Designing a minibinder against a Spirosoma validum ester cyclase

The target is an ester cyclase from Spirosoma validum, possibly one domain of the full protein. The binding site is a largely hydrophobic surface formed by strands, a helix and several loops.

Target sequence: MSLEENKQFMNSFIEEVINKKNLAAADKLVAEDFIEHLPFPGQGPGREGLKFALNSMFIGFPDMNWTVHEQIAEGERVVTRFSWTGTHQGDFMGIPATNKRVDVWGVVIDVVRDNLFSESRIIMDTIGLLQQVGVMA

The starting binder has 80 residues: PNYLPGETPEEYERRWRQVLELMPYAIQQFLIKERLAGRSPEVIQRRLDKNVRGIVQALRDQGVADAIPEFLARAAVLAQ

Here is the predicted structure of the unmutated complex.
């Protein structure tokens, strides 16, 4: 795929799987042997690990919404600068719902290979998340 | 241990182990961001120390102080 097609692919994943909360769509978009290089707590290997991590976030933040701010593509890689918003309305990693709204900044480096989301290295402001839900000053 | 209303000892242990997994992840993500920002090791260590203290206090406030020793050990490994 072209560099622009790789960007569009990642934007479709964000919209269809994350923003629409459709984990089943990952079965067609994500490689079975998917690799997250910076795994979310409890995230196991592969596509099923990614679906677990996303589900954990959707339980804590059922209205989670990702906004893409900037993208750069080179070769198989897409770098996305994003933020996500949500309301802490469910249990999140043992922290009971606080009903506080969050806005969390992030950058992710994704690999698109063979028309599938194949690898990720995700970085987000997790300290800021803890501060915004009010469990950390 | 500070149980939530109606929480069993088994549920409490599950909760504090989940919180324990989240906190080192937060430190990892913080350290990556600081290093990408090009901050000096001295500045990073000072900011890390502040965040570690903040997390220790958060663990106490959330009633999961049992997680503190393992969190401190994991944060020290991440800081290497």
């Amino acid at each position: 795929m072209s560099l622009e097609e790789n960007k569009q692919f990642m934007n479709s994943f964000i919209e269809e799987v994350i923003n629409k909360k459709n984990l089943a769509a990952a079965d067609k978009l994500v490689a079975e042997d998917f690799i997250e290089h910076l795994p979310f707590p409890g995230q196991g290997p592969g596509r099923e690990g990614l679906k677990f991590a996303l589900n954990s976030m959707f339980i804590g933040f059922p209205d989670m919404n990702w906004t893409v701010h900037e993208q750069i593509a080179e070769g198989e890689r897409v770098v996305t600068r994003f933020s996500w918003t949500g309301t802490h309305q469910g249990d999140f990693m043992g922290i009971p719902a606080t009903n506080k709204r969050v806005d969390v900044w992030g950058v992710v480096i994704d690999v698109v290979r063979d028309n599938l989301f194949s690898e990720s290295r995700i970085i987000m402001d997790t300290i800021g998340l803890l501060q915004q839900v009010g469990v950390m000053a | 241990p500070n149980y939530l209303p109606g929480e069993t000892p088994e549920e409490y242990e599950r909760r504090w182990r989940q919180v324990l997994e989240l906190m080192p992840y937060a430190i990892q993500q913080f350290l990556i961001k600081e290093r990408l920002a090009g901050r000096s090791p001295e500045v990073i260590q000072r900011r890390l120390d502040k965040n570690v203290r903040g997390i220790v206090q958060a663990l106490r406030d959330q009633g999961v102080a049992d997680a503190i020793p393992e969190f401190l050990a994991r944060a020290a490994v991440l800081a290497q």

All structures and outcomes here are computed predictions, and none comes from a laboratory measurement.

The binder's first helix supplies most of the starting interface, while its second reaches target I127, V135 and M136. Each variant applies script-chosen edits to the working design, meaning the best binder so far. Edits always name binder residues.

What happens with L22I, I27L and Q28H, all in the first helix? Binder L22 rests against target F92, M93 and L130. Binder I27 has no steady contact, and Q28 grazes target L38.

Result: Predicted binding is about the same, so the starting design stays. I22 keeps leucine's partners and adds target F40, P41 and T126, but binder R15 and M23 lose contacts, and V19 loses its backbone hydrogen bond to target M93. The gains and losses may cancel.

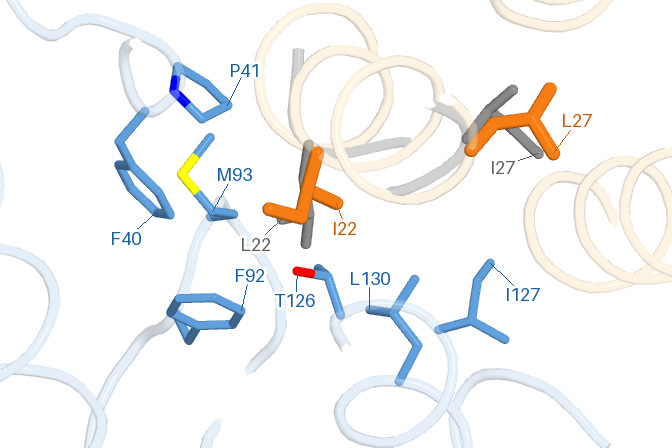
L22I and I27L near target F92, M93, I127 and L130, with old side chains gray, new ones orange and target residues blue. Only one of the repeated predictions is pictured each time, with dashes for its possible hydrogen bonds; the discussion ignores those that don't recur across predictions.

How do M23K and Q29L fare? In the first helix, M23 touches target L130, while Q29 lies against target I123 and hydrogen-bonds to the backbone of I122 and M124.

Result: This variant is expected to be a far weaker binder, with no reliable placement on the target. Leucine's side chain cannot make glutamine's hydrogen bonds, and lysine brings charge to a hydrophobic contact. Either could be responsible.

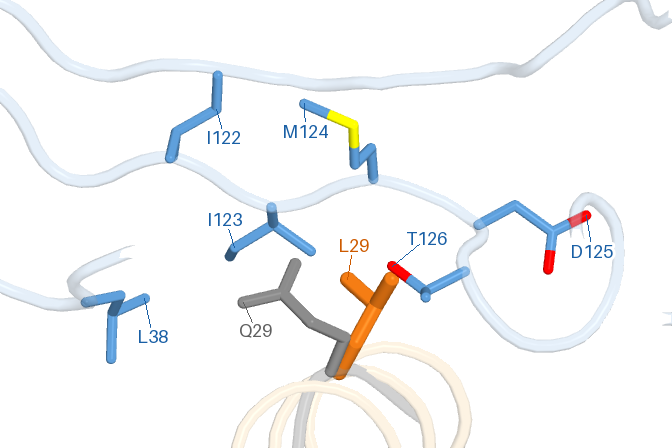
Q29L, overlaid on the earlier design's pose, beside target I122, I123 and M124.

What about R15H and Q28V? Both sit in the first helix, where R15 meets target G94 and Q28 only brushes target L38.

Result: A far weaker binder is predicted, and its position is uncertain. The modest original contacts do not explain so large a loss.

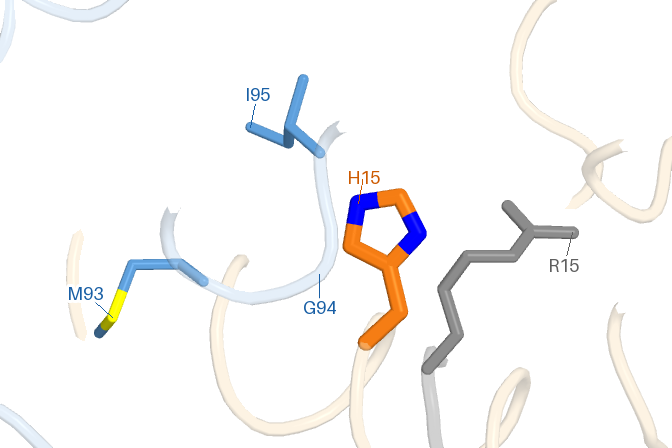
R15H beside target M93, G94 and I95.

Suppose Q29L is paired with I55Y instead? Binder Q29 bonds to the target backbone, and I55, in the second helix, contacts target M136.

Result: The pair is expected to make a much weaker binder, with no dependable bound arrangement. Suspicion again falls on losing glutamine's hydrogen bonds, although the bulky tyrosine could also contribute.

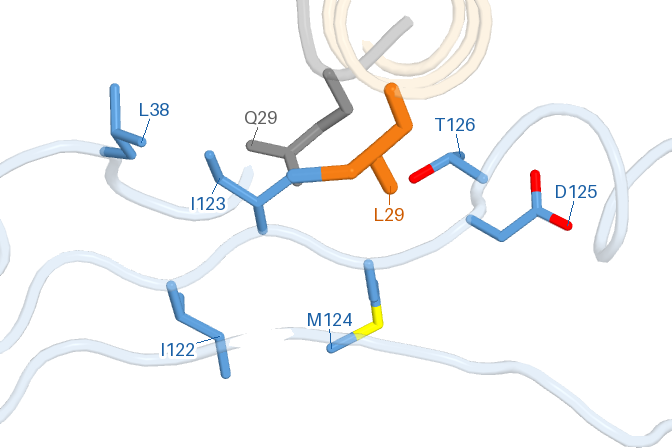
Q29L among target L38, I122, I123 and M124.

What follows from R15S, L22V and K33L along the first helix? R15 touches target G94, and L22 meets target F92, M93 and L130. Binder K33 lies against target W105 and I123 and forms a salt bridge with D125.

Result: The prediction is a far weaker binder that cannot be placed with confidence. Valine may be too short to fill leucine's space, but its effect cannot be separated from the other edits.

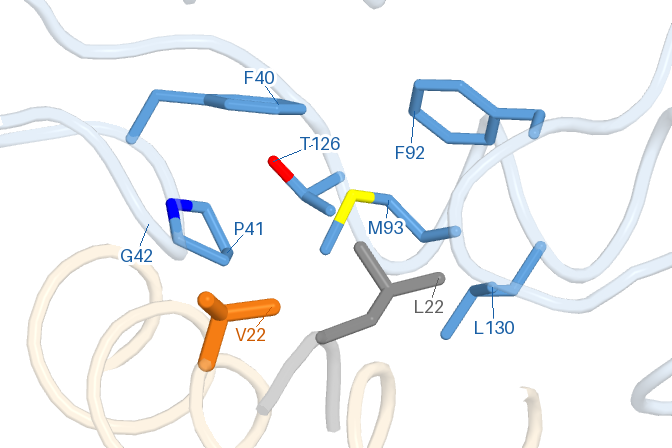
L22V, overlaid on the earlier design's pose, near target F92, M93 and L130.

How does the binder respond to Y25I and K33W? In the first helix, Y25 spreads across target P39, F40, P41 and T126, while K33 reaches target W105, I123 and D125.

Result: Expected binding is essentially unchanged, and neither edit is kept. W33 gives up the salt bridge but touches target W105, V107 and I123, whereas I25 retains only target P41. Binder Q29 loses its hydrogen bonds, while R15 gains one to target G94. New contacts plausibly offset the lost ones.

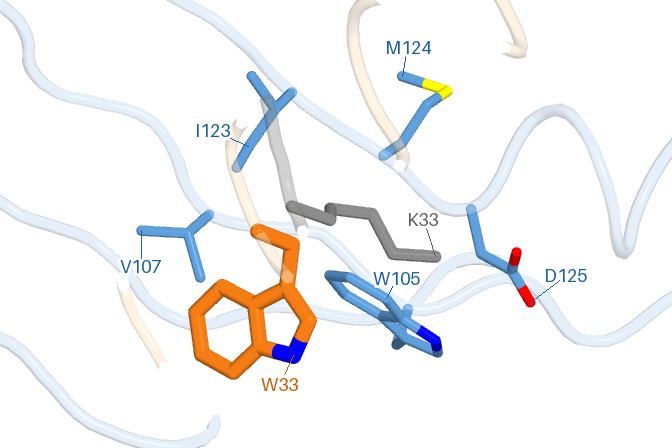
K33W beside target W105, V107, I123 and D125.

What do W16K in the first helix and Q45R in the second do? Neither original residue has a steady contact with the target.

Result: The variant is expected to be a stronger binder and becomes the working design. Neither new residue makes steady contact either. Binder L22 gains target I95, while V19 loses its backbone hydrogen bond and Q62 loses target V135. These shifts do not clearly explain the gain, which may arise within the binder itself.

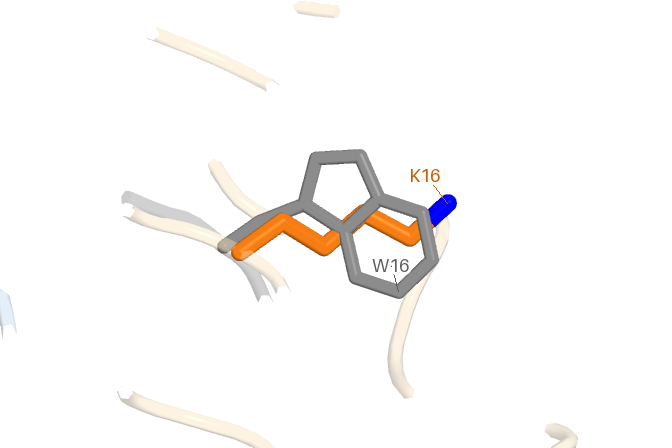
W16K, with no target residue close enough to be drawn.

Where do E10D and Q18E lead? Both lie in the first helix, where E10 has no lasting target contact and Q18 rests against target M93 and G94.

Result: A stronger binder is predicted, and both edits carry forward. E18 keeps those contacts and hydrogen-bonds to the backbone of target G94, while binder E21 gains a bond to the backbone of target G42. These bonds may outweigh repulsion between E18 and nearby target D91, though E10D could matter too.

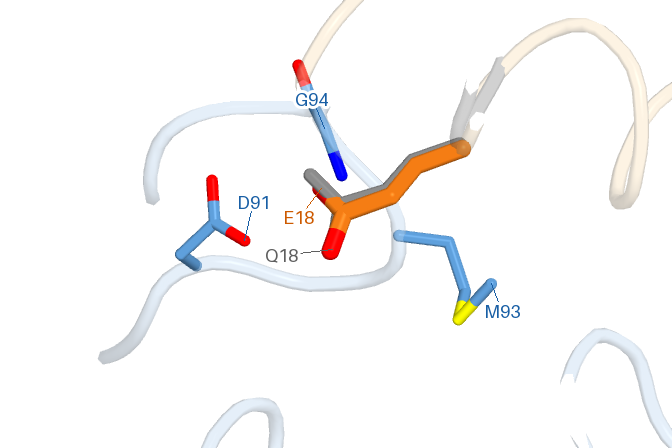
Q18E beside target D91, M93 and G94.

What is the effect of Q28E and F30Q? These first-helix positions lightly touch target L38 and I127, respectively.

Result: The variant is expected to bind about as well as the working design, which stays. E28 has no steady contact, while Q30 settles against target I127. Both positions appear to tolerate these polar side chains.

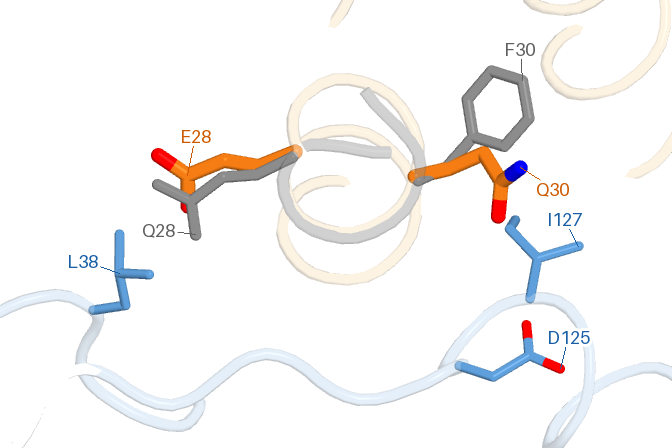
F30Q and Q28E near target L38, D125 and I127.

How about E21F, Q29W and N51T together? Binder E21 touches target P41 and bonds to G42, and binder Q29 bonds to target I122 and M124. In the second helix, N51 meets target I127 and M136.

Result: This is expected to be a far weaker binder, and no trustworthy complex emerges. The aromatic replacements cannot reproduce the original hydrogen bonding, and tryptophan may crowd the target strand, but no single edit can be blamed.

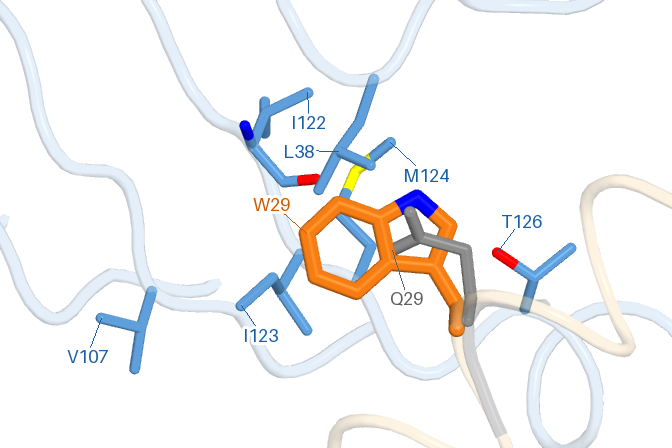
Q29W, overlaid on the earlier design's pose, near target L38, I122, I123 and M124.

What if the first helix takes E21L and Y25V? Both original residues contact the target loop around P41, with E21 also bonding to the backbone of target G42.

Result: A much weaker binder is expected, without a well-defined position. The earlier Y25I variant held level, but it also carried K33W. Here, shrinking the tyrosine while removing a neighboring hydrogen bond may leave too little hold on the loop.

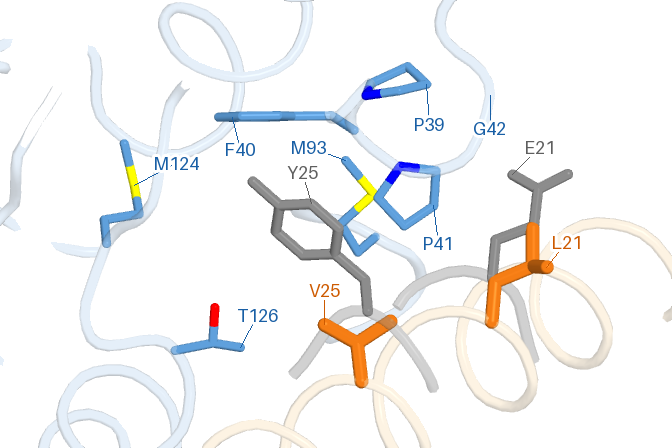
Y25V and E21L beside target P39, F40, P41 and G42.

What comes of E18Q, P24V and A75V? Binder E18 bonds to target G94 and sits near the like charge of D91. Binder P24, in the first helix, and A75, in the third, lack steady target contacts.

Result: The variant is expected to be a stronger binder, and all three edits enter the working design. The restored Q18 touches target M93 and G94 with neither the repulsion nor the hydrogen bond. Binder V19 gains target I95, and E21 loses its bond to target G42, so the bonds gained alongside Q18E seem dispensable. Replacing proline may steady the helix, although that edit is not tested alone.

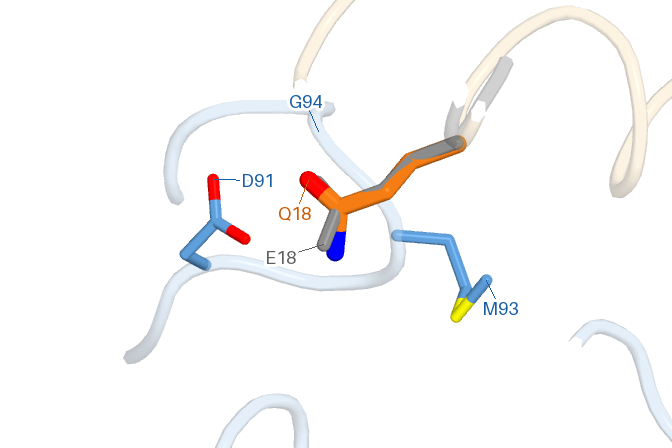
E18Q beside target D91, M93 and G94.

How do I27R and A58Q affect binding? I27, in the first helix, skims target I127, and A58, in the second, now sits against target V135.

Result: The prediction is a far weaker binder whose placement is unresolved. Long charged or polar side chains may fit poorly beside these hydrophobic residues, or may disturb the packing between the binder's helices.

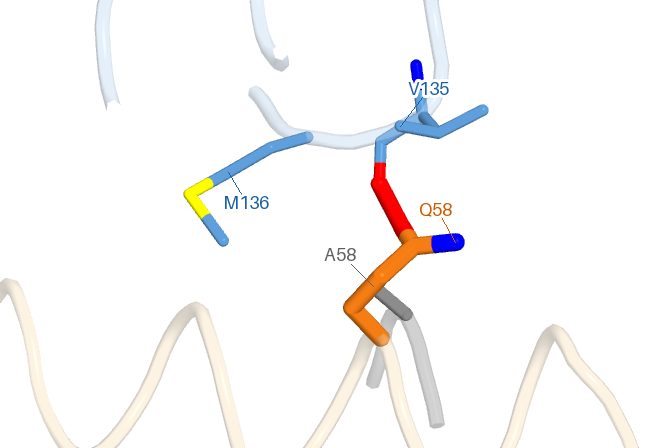
A58Q near target V135 and M136.

What changes with L22R and I27T? Binder L22 occupies the patch formed by target F92, M93 and L130, while I27 makes only glancing contact with target I127.

Result: The edits are expected to give a far weaker binder. R22 hydrogen-bonds to the backbone of target M93 and touches I95, but leaves F92 and L130. Binder R15 and V19 also lose contact with target G94. A new hydrogen bond seems poor compensation for lost hydrophobic packing, though I27T may share the cost.

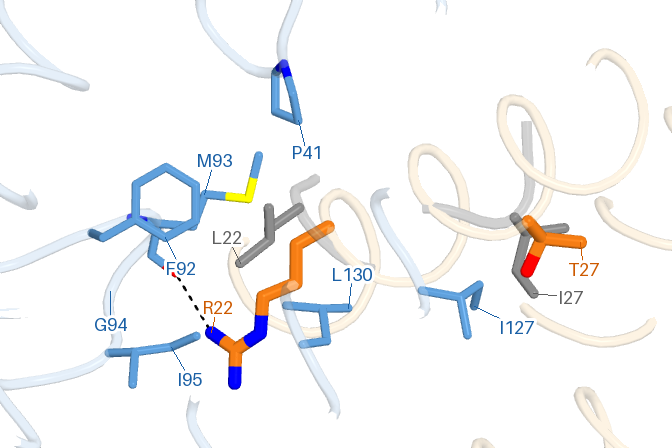
L22R and I27T near target F92, M93, I95, I127 and L130.

How do Q18E, M23F and K33L play out in the first helix? Q18 meets target M93 and G94, M23 touches target L130, and K33 now contacts only target W105.

Result: Predicted binding holds level, and the working design is retained. F23 reaches target L130 and V135, L33 meets target W105, I123 and D125, and E18 again bonds to target G94 near D91. The added contacts bring no clear benefit, but they suggest K33L was not the main problem when combined with R15S and L22V.

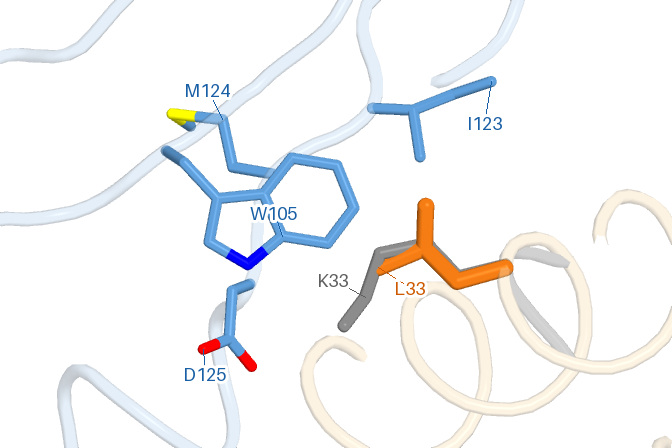
K33L beside target W105, I123 and D125.

What happens when A26Y and Q29Y put two tyrosines on the first helix? A26 sits against target T126 and I127, and Q29 bonds to the backbone of target I122 and M124.

Result: A far weaker binder is expected. Y26 adds target L130, and Y29 bonds to the backbone of target L38 and I122, but not M124. Meanwhile, binder E21, K33 and N51 lose target P41, W105 and I127, respectively. The larger rings may prop the surrounding interface apart.

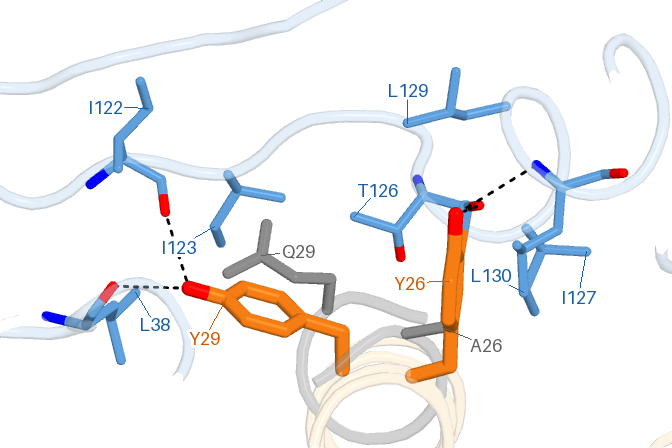
Q29Y and A26Y among target L38, I122, T126, I127 and L130.

What do N51Y and G54A bring to the second helix? N51 contacts target I127 and M136, and G54 just reaches target M136.

Result: The variant is expected to be neither a stronger nor a weaker binder, and it is set aside. Y51 keeps the same partners, A54 remains marginal, and binder F30 loses contact with target I127. This edge seems to have room for added bulk without rewarding it.

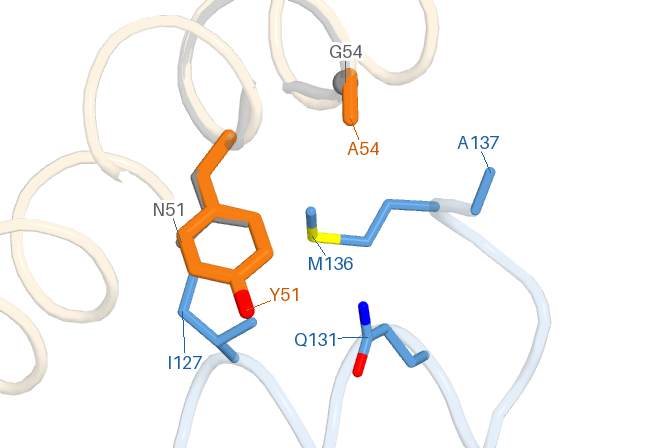
N51Y and G54A near target I127, Q131, M136 and A137.

The best design overall carries E10D, W16K, P24V, Q45R and A75V: PNYLPGETPDEYERRKRQVLELMVYAIQQFLIKERLAGRSPEVIRRRLDKNVRGIVQALRDQGVADAIPEFLARVAVLAQ

It is expected to be a far stronger binder than the starting design, and its interface is predicted with confidence.

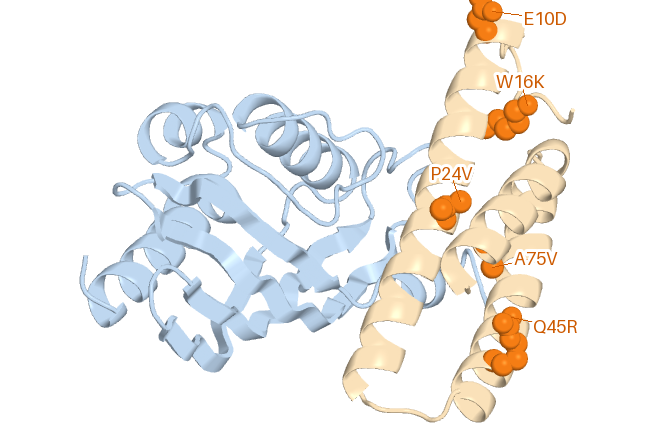
The whole final complex, with the target pale blue, the binder pale orange and side chains that differ from the start as orange spheres.

For this target, the predictions favor a helix laid across the hydrophobic site. At its center they favor an aliphatic residue, leucine or isoleucine, at binder position 22 against target F92, M93 and L130. They also favor a small residue at 26 against target T126 and I127, and glutamine at 29 to bond with the backbone of target I122 and M124. Every variant replacing Q29 is predicted to bind far more weakly, although each carries other edits, and the Y25I and K33W variant holds level without those bonds.

Around that center, binder R15, Q18 and V19 hold the target loop containing G94, while E21 and the aromatic Y25 cover target P41. Binder I32 meets target L38 and I123, and the second helix sets nonpolar I55 and small A58 against target M136 and V135. Binder positions 23, 30, 33 and 51 appear more tolerant of change.

The predictions argue against combinations that put positive charge at binder positions 22, 23 or 27, large rings at 26 and 29, or small aliphatic residues at both 21 and 25. All the lasting edits lie at positions without steady target contact, so the favored approach is to preserve the central interface while exploring the residues that support it.